Reading the interface of a minibinder against a heme iron utilization protein

The target, a heme iron utilization protein from Gammaproteobacteria: MTTIDTTQSTTLPGAQAESLLKQIAGWGPVTTIVIHLGSVFEFKGPFPDGSVGHGFYNLNGPVPGFHGHLNLGDVDHIAFQTKPHRGRESYALVFNNRNGDTIFKIFLGRDDQGELLAHQKAAFFELMQDENSQ

The starting binder, 86 residues long: GKKKFRILIFAFKASKKLNPKDLKLLAKKINKQLKKTPKLKGVRLIEIKRLSNGFYRVILSKKGKKFKAIAVPEKGKLYVAVRVRQ

The predicted pose of the binder on its target:
């Protein structure tokens, strides 16, 4: 696990999920992972814009082929995953329910050379820092 | 209380050959660029610290208010991410 500071948060509260997803939609390419009963669905590309309606966070695009209705009320906390993946530097935001089950993950994206996008790393590590009154 | 936040990301030119211990020179270069950036009028870098992983912790100031940020160097640039309250 890579640490930047002597103080940092291990999770974000689920109530921040809507605001965070709206921001991730502006980050450019990411990898969104849904694990359902042992099956893995993977979407590589920008995360869609979204808005709340009818009890869901509705993914409105414009991201062709990526639509959905997210029950953000089920998101209890958002964890920071910093463990390397298949020997490569990797970072993910993991959206979990109250039982600790993963609902979905968003991995930081890479450029055409396979390198992690530095602007996304900066945002990820800033999110890991504890808020303070200053 | 639960606070909503926004992460703002800025990019500045930075030399990859800059001595990591010469933080004053790095701060001077960033402040010179801030003066030339209309969207960041009145923003000044007031503190910079190198972290063990090669990133930087930065404190920005605007109108007497301080903002903590993380900066990540890449390919001659420094990407600065700052958390602001909404």
């Amino acid at each position: 696990m890579t640490t930047i500071d002597t103080t940092q948060s291990t999770t974000l509260p689920g109530a921040q999920a809507e605001s965070l997803l709206k921001q991730i939609a502006g980050w450019g390419p990411v990898t969104t992972i849904v694990i359902h009963l042992g099956s893995v669905f993977e979407f590589k590309g920008p995360f869609p814009d979204g808005s709340v309606g009818h009890g869901f966070y509705n993914l409105n695009g414009p991201v062709p082929g990526f639509h959905g209705h997210l029950n953000l009320g089920d998101v209890d906390h958002i964890a920071f995953q910093t463990k390397p993946h298949r020997g490569r530097e990797s970072y993910a935001l993991v959206f979990n329910n109250r039982n600790g089950d993963t609902i979905f993950k968003i991995f930081l994206g890479r450029d055409d050379q396979g390198e992690l996008l530095a602007h996304q790393k900066a945002a990820f590590f800033e999110l890991m820092q504890d808020e303070n009154s200053q | 209380g639960k606070k909503k936040f926004r992460i703002l990301i800025f990019a500045f030119k930075a030399s990859k050959k800059l001595n990591p211990k010469d933080l004053k020179l790095l701060a001077k270069k960033i402040n010179k660029q801030l003066k030339k950036t209309p969207k960041l009028k009145g923003v000044r870098l007031i503190e910079i610290k190198r972290l063990s992983n090669g990133f930087y912790r930065v404190i920005l100031s605007k109108k007497g208010k301080k903002f903590k940020a993380i900066a990540v160097p890449e390919k001659g640039k420094l990407y600065v991410a700052v958390r602001v309250r909404q």

The site centers on the target helix that carries Ala118, His119, Lys121, Ala122, Ala123, Phe125, Glu126 and Leu127. Another helix contributes Gln16, Ser19 and Gln23, and nearby loops supply Asp111 and Gln129. The binder meets this surface mainly with its β-strands.

All structures and binding effects here come from computation, not measurement. Every mutation is in the binder, and each mutant is built from and compared with the incumbent, the best design so far.

1. R83F replaces Arg83 on strand 5, which lies against the target's Glu126, forms a salt bridge with it, and hydrogen-bonds to the backbone of Glu126, Leu127 and Gln129. The way I see it, the prediction is a large loss for binding. The mutant cannot be placed reliably on the target. Phenylalanine has neither charge nor side-chain hydrogen-bond donors, so a polar anchor has probably been removed.

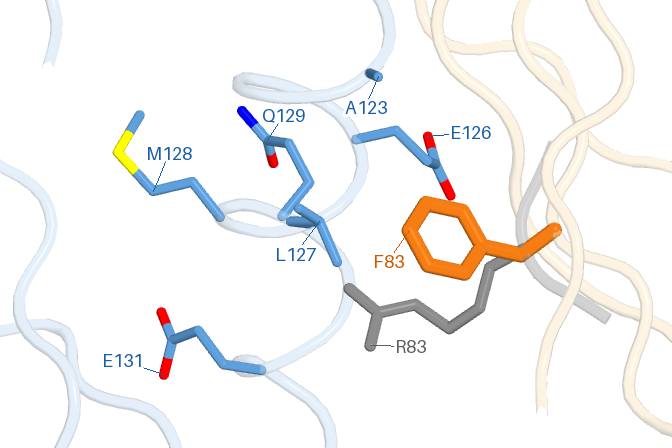
R83F near target Glu126, Leu127 and Gln129, with the old side chain gray, the new one orange and target residues blue. Dashes in these pictures mark polar contacts in a single prediction; the discussion ignores those that don't recur across predictions.

2. N53T alters a loop residue that only grazes the target's Thr2, Thr3, Ile4 and Phe125. With it, binding holds steady, per model. Thr53 has no lasting contact, and the pose shifts: among other changes, binder Glu74 pairs with target Lys121, while binder Phe5 leaves target Gln16. Asn53 seems to contribute little, and the starting design stays.

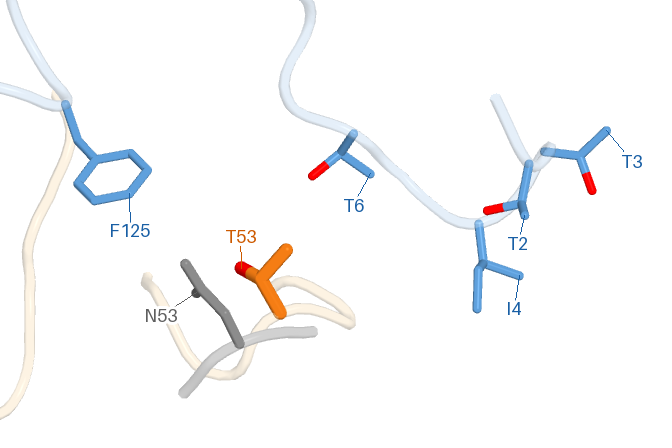
N53T with target Thr2, Thr3, Ile4 and Phe125.

3. F5H changes a strand 1 residue that rests against the target's Gln16 and Leu127 and makes backbone hydrogen bonds with Ser19 and Gln23. It is likely a setback for predicted binding. His5 keeps only the bond to Gln23. A smaller, more polar ring is presumably a poorer partner for a leucine.

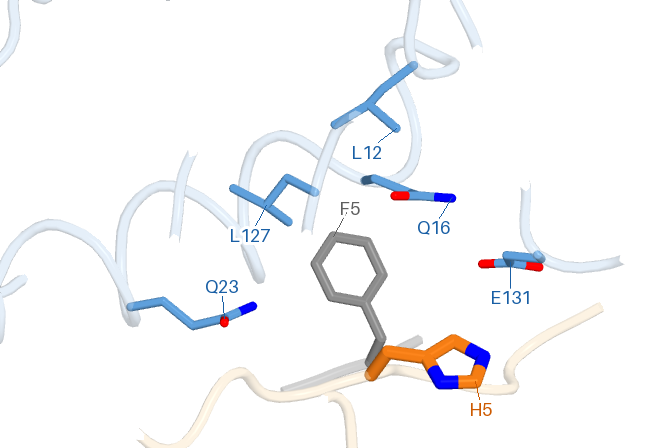
F5H with target Gln16, Gln23 and Leu127.

4. F55K+K66Y+R83H changes Phe55, which sits on the target's Phe125; Lys66, which brushes Gln134; and Arg83, with its bonds around Glu126. As I read the prediction, this is a large loss for binding. No dependable complex emerges. Losing the arginine could suffice, given mutant 1, but the three effects cannot be separated.

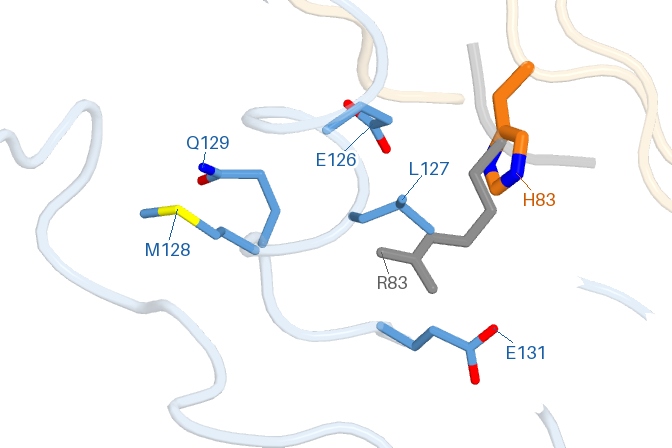
R83H, laid onto the earlier design's pose, with target Glu126, Leu127 and Gln129.

5. R85E reverses the charge of a strand 5 residue with no persistent target contact. Binding drops, per model. Glu85 finds no partner either, while binder Val72 and Glu74 lose contacts with target Ala118. Repulsion from the target's Glu126 and Glu131 is possible, though no direct contact shows it.

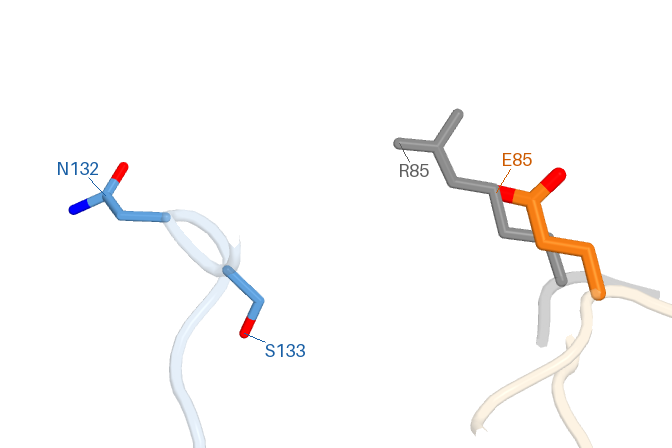
R85E with target Asn132 and Ser133.

6. I46L swaps one hydrophobic isomer for another on strand 2, where Ile46 does not engage the target. It is likely a wash for predicted binding. Leu46 also stays clear, so the interface probably sees little difference. The swap is not kept.

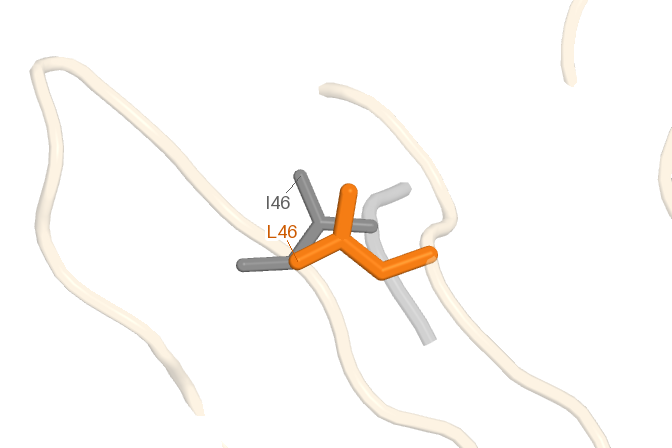
I46L, with no target residue near enough to draw.

7. L51Q replaces a strand 2 leucine that leans on the target's Ile4. I read the computed result as a loss for binding. Gln51 gives up that contact, and binder Ile70 and Val72 slip off target Gln129 and Ala118, respectively. A new salt bridge from binder Arg85 to target Glu131 apparently cannot compensate for the lost packing.

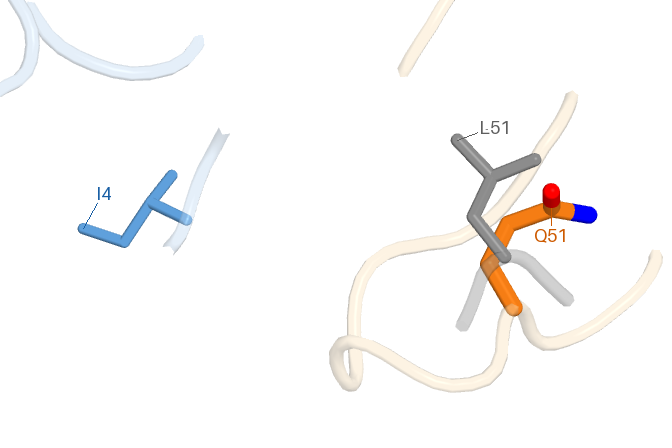
L51Q with target Ile4.

8. V82N alters a strand 5 valine that hardly reaches the target's Glu126. Binding drops steeply, per model. The mutant has no trustworthy pose, which so faint a contact does not explain. Valine suits β-strands much better than asparagine does, so the strand carrying Ala81 and Arg83 may be disturbed.

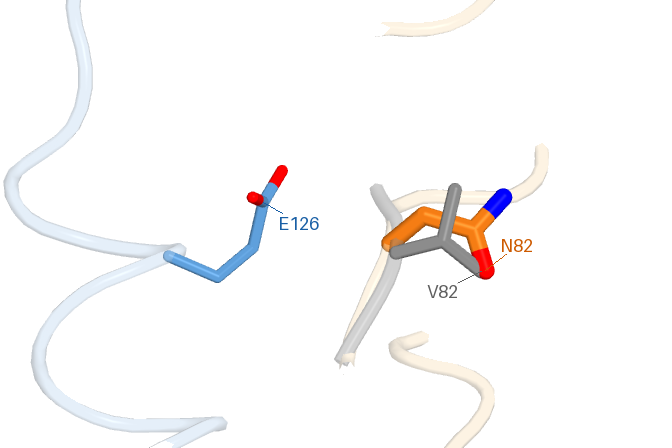
V82N with target Glu126.

9. A69S adds a hydroxyl to a strand 4 residue in marginal contact with the target's Glu126. It likely makes no difference to predicted binding. Ser69 remains marginal. Binder Ile9 gains target Ala122, while binder Phe5 loses target Gln16 and Arg83 loses its bond to target Leu127. These shifts may cancel, and the incumbent stands.

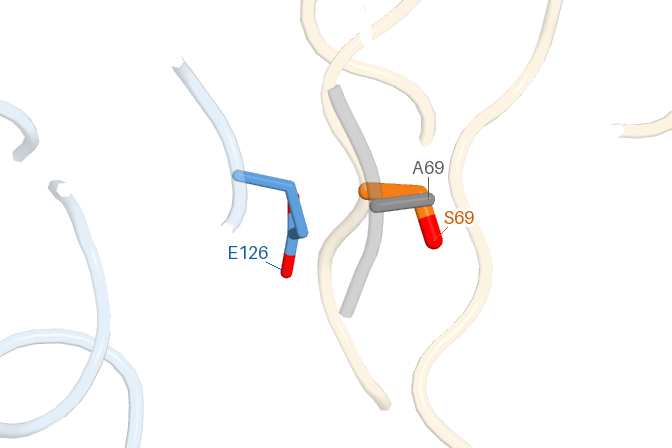
A69S with target Glu126.

10. I9L changes a strand 1 residue nestled against the target's His119. To my eye, the prediction is a loss for binding. Leu9 reaches both His119 and Ala123, and binder Gln86 bonds to target Ser19, but binder Ile70 stops packing against target Glu126. The different branching may nudge the sheet out of place. New contacts need not mean a better design.

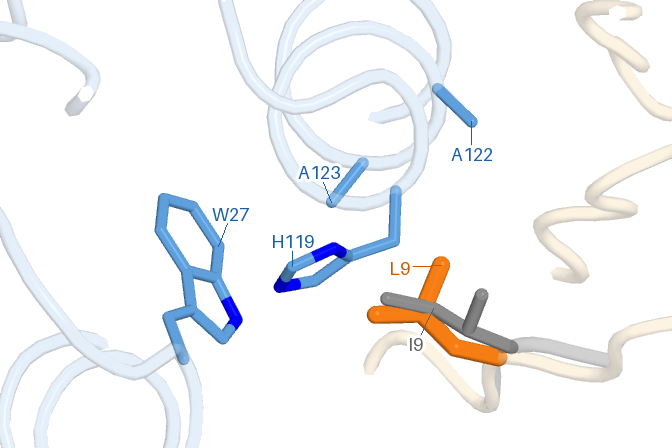
I9L with target His119, Ala122 and Ala123.

11. A81I enlarges a strand 5 alanine that faces the target's Ala122 and Glu126. Binding falls sharply, per model. No convincing bound arrangement is found. The sheet probably lies too close to the helix here to admit a branched side chain.

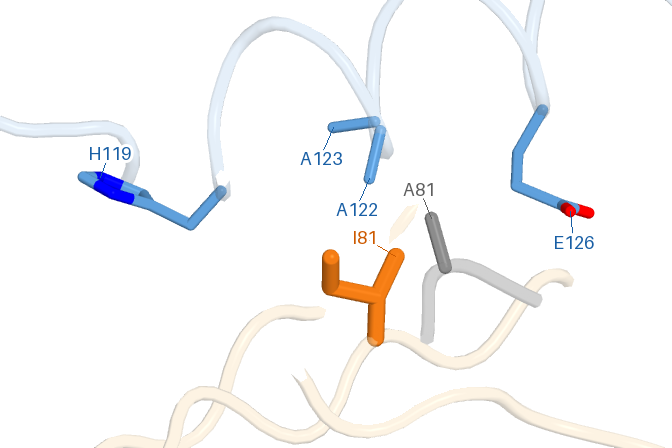
A81I with target Ala122, Ala123 and Glu126.

12. L51M+K68I+V72A changes Leu51, on the target's Ile4; Lys68, just within reach of Glu126; and Val72, against Ala118, Lys121 and Ala122. It is likely a major setback for predicted binding. The model cannot settle on a complex. Shrinking Val72 could leave a gap over the helix, but none of these mutations is tested alone.

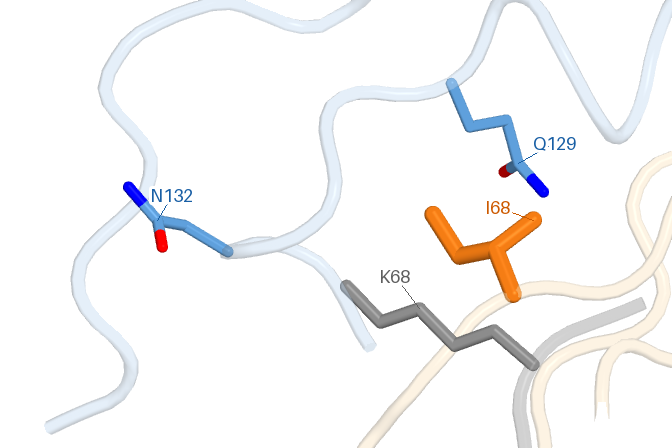
K68I with target Gln129 and Asn132.

13. E74D shortens a strand 4 glutamate that touches the target's Ala118, hydrogen-bonds to its backbone, and sits near the like-charged Asp111. The way I see it, this is a predicted gain for binding. Asp74 still touches Ala118, but both the hydrogen bond and the close approach to Asp111 are gone. Relief of repulsion plausibly outweighs the lost bond. This mutant becomes the incumbent.

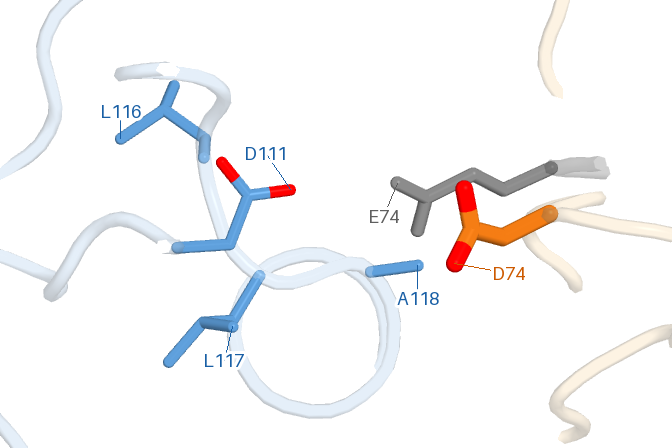
E74D with target Asp111 and Ala118.

14. F10V+S52A+V84I changes residues on strands 1, 2 and 5, none in sustained contact with the target. Binding rises, per model. The replacements make no sustained contact either, so the interface offers no explanation. The binder's own packing may improve, but no single mutation can be credited. All three join E74D in the incumbent.

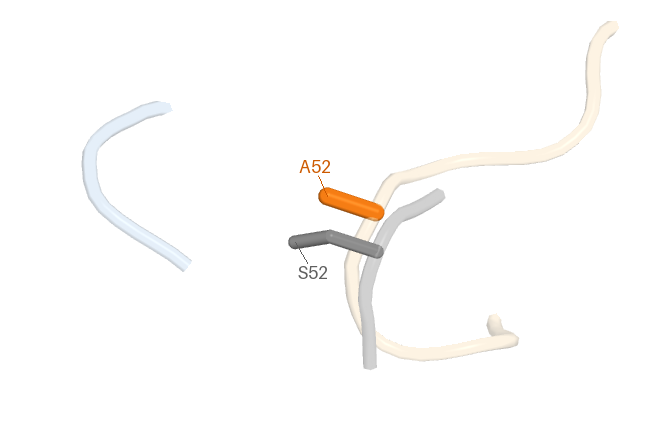
S52A, with no target residue in drawing range.

15. G1F+R57W+R83T changes Gly1, which is free of the target; Arg57, which in this incumbent forms a salt bridge with the target's Asp5 and touches Thr6; and Arg83, still paired with Glu126. It is likely a severe setback for predicted binding. The mutant lacks a credible pose. Removing both charge pairs is a plausible cause, although their shares, and that of G1F, are unknown.

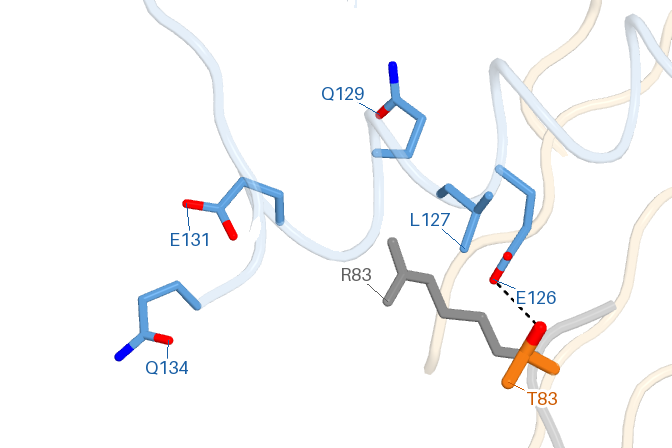
R83T with target Glu126, Leu127 and Gln129.

16. F55L replaces a strand 3 ring that now rests on the target's Lys121 and Phe125. I take the computed outcome as a gain for binding. Leu55 keeps both partners, binder Asn53 gains a backbone hydrogen bond to target Lys121, and binder Arg85 pairs with target Glu131. A smaller side chain that is still hydrophobic may let the surfaces settle together. F55L is carried forward.

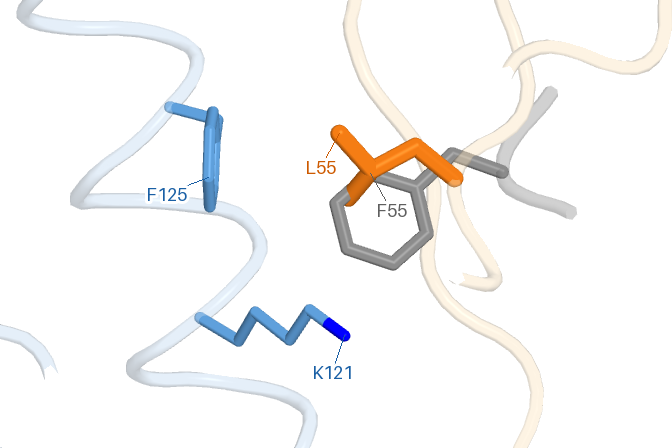
F55L with target Lys121 and Phe125.

17. K66D+Y79K+R85H changes Lys66, which skims the target's Gln134; Tyr79, which covers Ala118 and His119; and Arg85, now paired with Glu131. Binding plunges, per model. No reliable placement results. An aromatic contact and a salt bridge are at stake together, and an acid is added toward an acidic target surface, so any of the three could contribute.

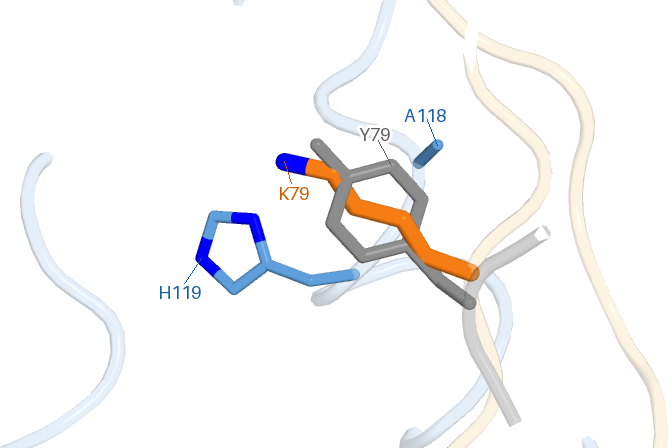
Y79K, laid onto the earlier design's pose, with target Ala118 and His119.

18. N53K returns to the loop asparagine, which now has a backbone hydrogen bond to the target's Lys121. It is likely a wash for predicted binding. Lys53 only grazes Lys121, and binder Leu55 loses that residue while Leu51 regains target Ile4. Together with N53T, this suggests a tolerant position. The incumbent keeps Asn53.

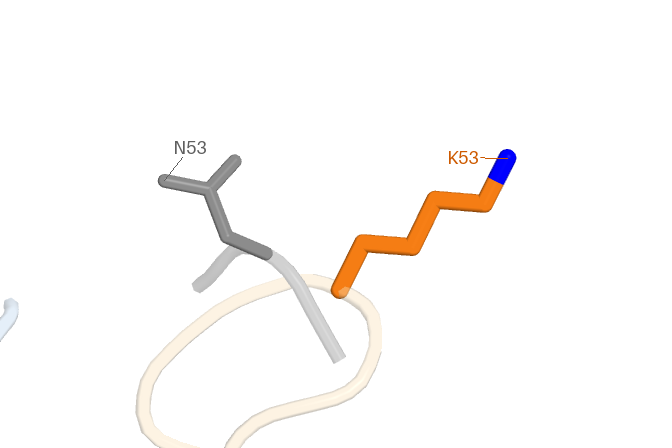
N53K, with no target residue close enough to show.

19. K77E reverses a charge on strand 5, where Lys77 has no regular target partner. As I see it, the prediction is a large loss for binding. Glu77 has no partner either, but the interface rearranges. Binder Asn53 and Leu55 leave target Lys121, and Ile70 loses its backbone bond to target Glu126, while binder Lys68 and Val72 pick up target Gln129 and Phe125, respectively. Longer-range electrostatics may be responsible; direct contacts do not say.

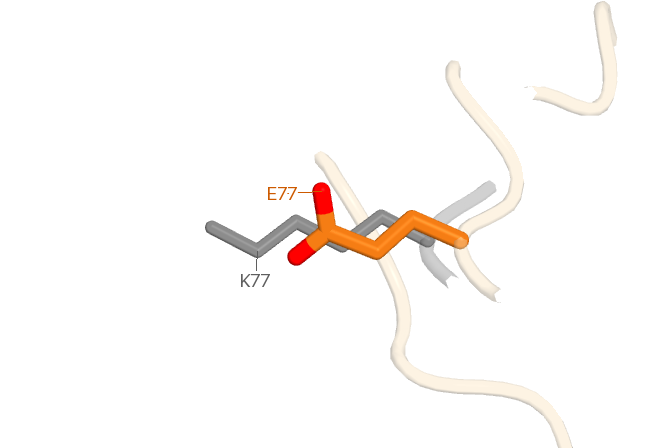
K77E, with no target residue near enough to appear.

The best design is mutant 16, which carries F10V+S52A+F55L+E74D+V84I. It is predicted to bind far better than the start, and its modelled interface is confident.

Its sequence: GKKKFRILIVAFKASKKLNPKDLKLLAKKINKQLKKTPKLKGVRLIEIKRLANGLYRVILSKKGKKFKAIAVPDKGKLYVAVRIRQ

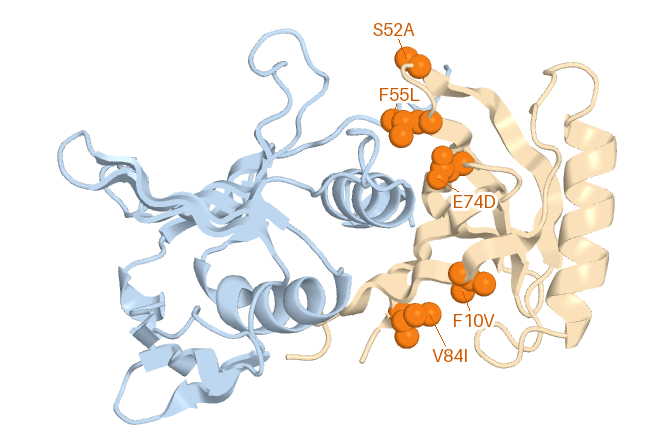
The final complex, with the target pale blue, the binder pale orange and the side chains that differ from the start as orange spheres.

What does this target want from a binder? The predictions favor a closely fitted, largely hydrophobic sheet over its Ala118 to Leu127 helix. Binder Phe5 and Ile7 cover target Leu127 and make backbone hydrogen bonds with target Gln23. Binder Ile9, Ile70, Val72 and Tyr79 line the helix, though of these only Ile9 is probed alone. Shape matters: the model prefers isoleucine to leucine at 9, leucine to phenylalanine at 55, and a small alanine to isoleucine at 81.

Around that patch, the predictions favor positive side chains facing the target's acids. Binder Arg83 has the best support, pairing with target Glu126 and bonding to the neighboring backbone. Binder Arg57, Lys75 and Arg85 pair with target Asp5, Asp111 and Glu131, respectively. At binder position 74, near target Asp111, the shorter aspartate is preferred to glutamate.

The predictions argue against giving up binder Arg83, adding bulk at 81, making 5, 51 or 82 polar, and putting glutamate at 77 or 85. Positions 46, 53 and 69 tolerate the substitutions tried, but a residue with no target contact cannot be assumed free to change.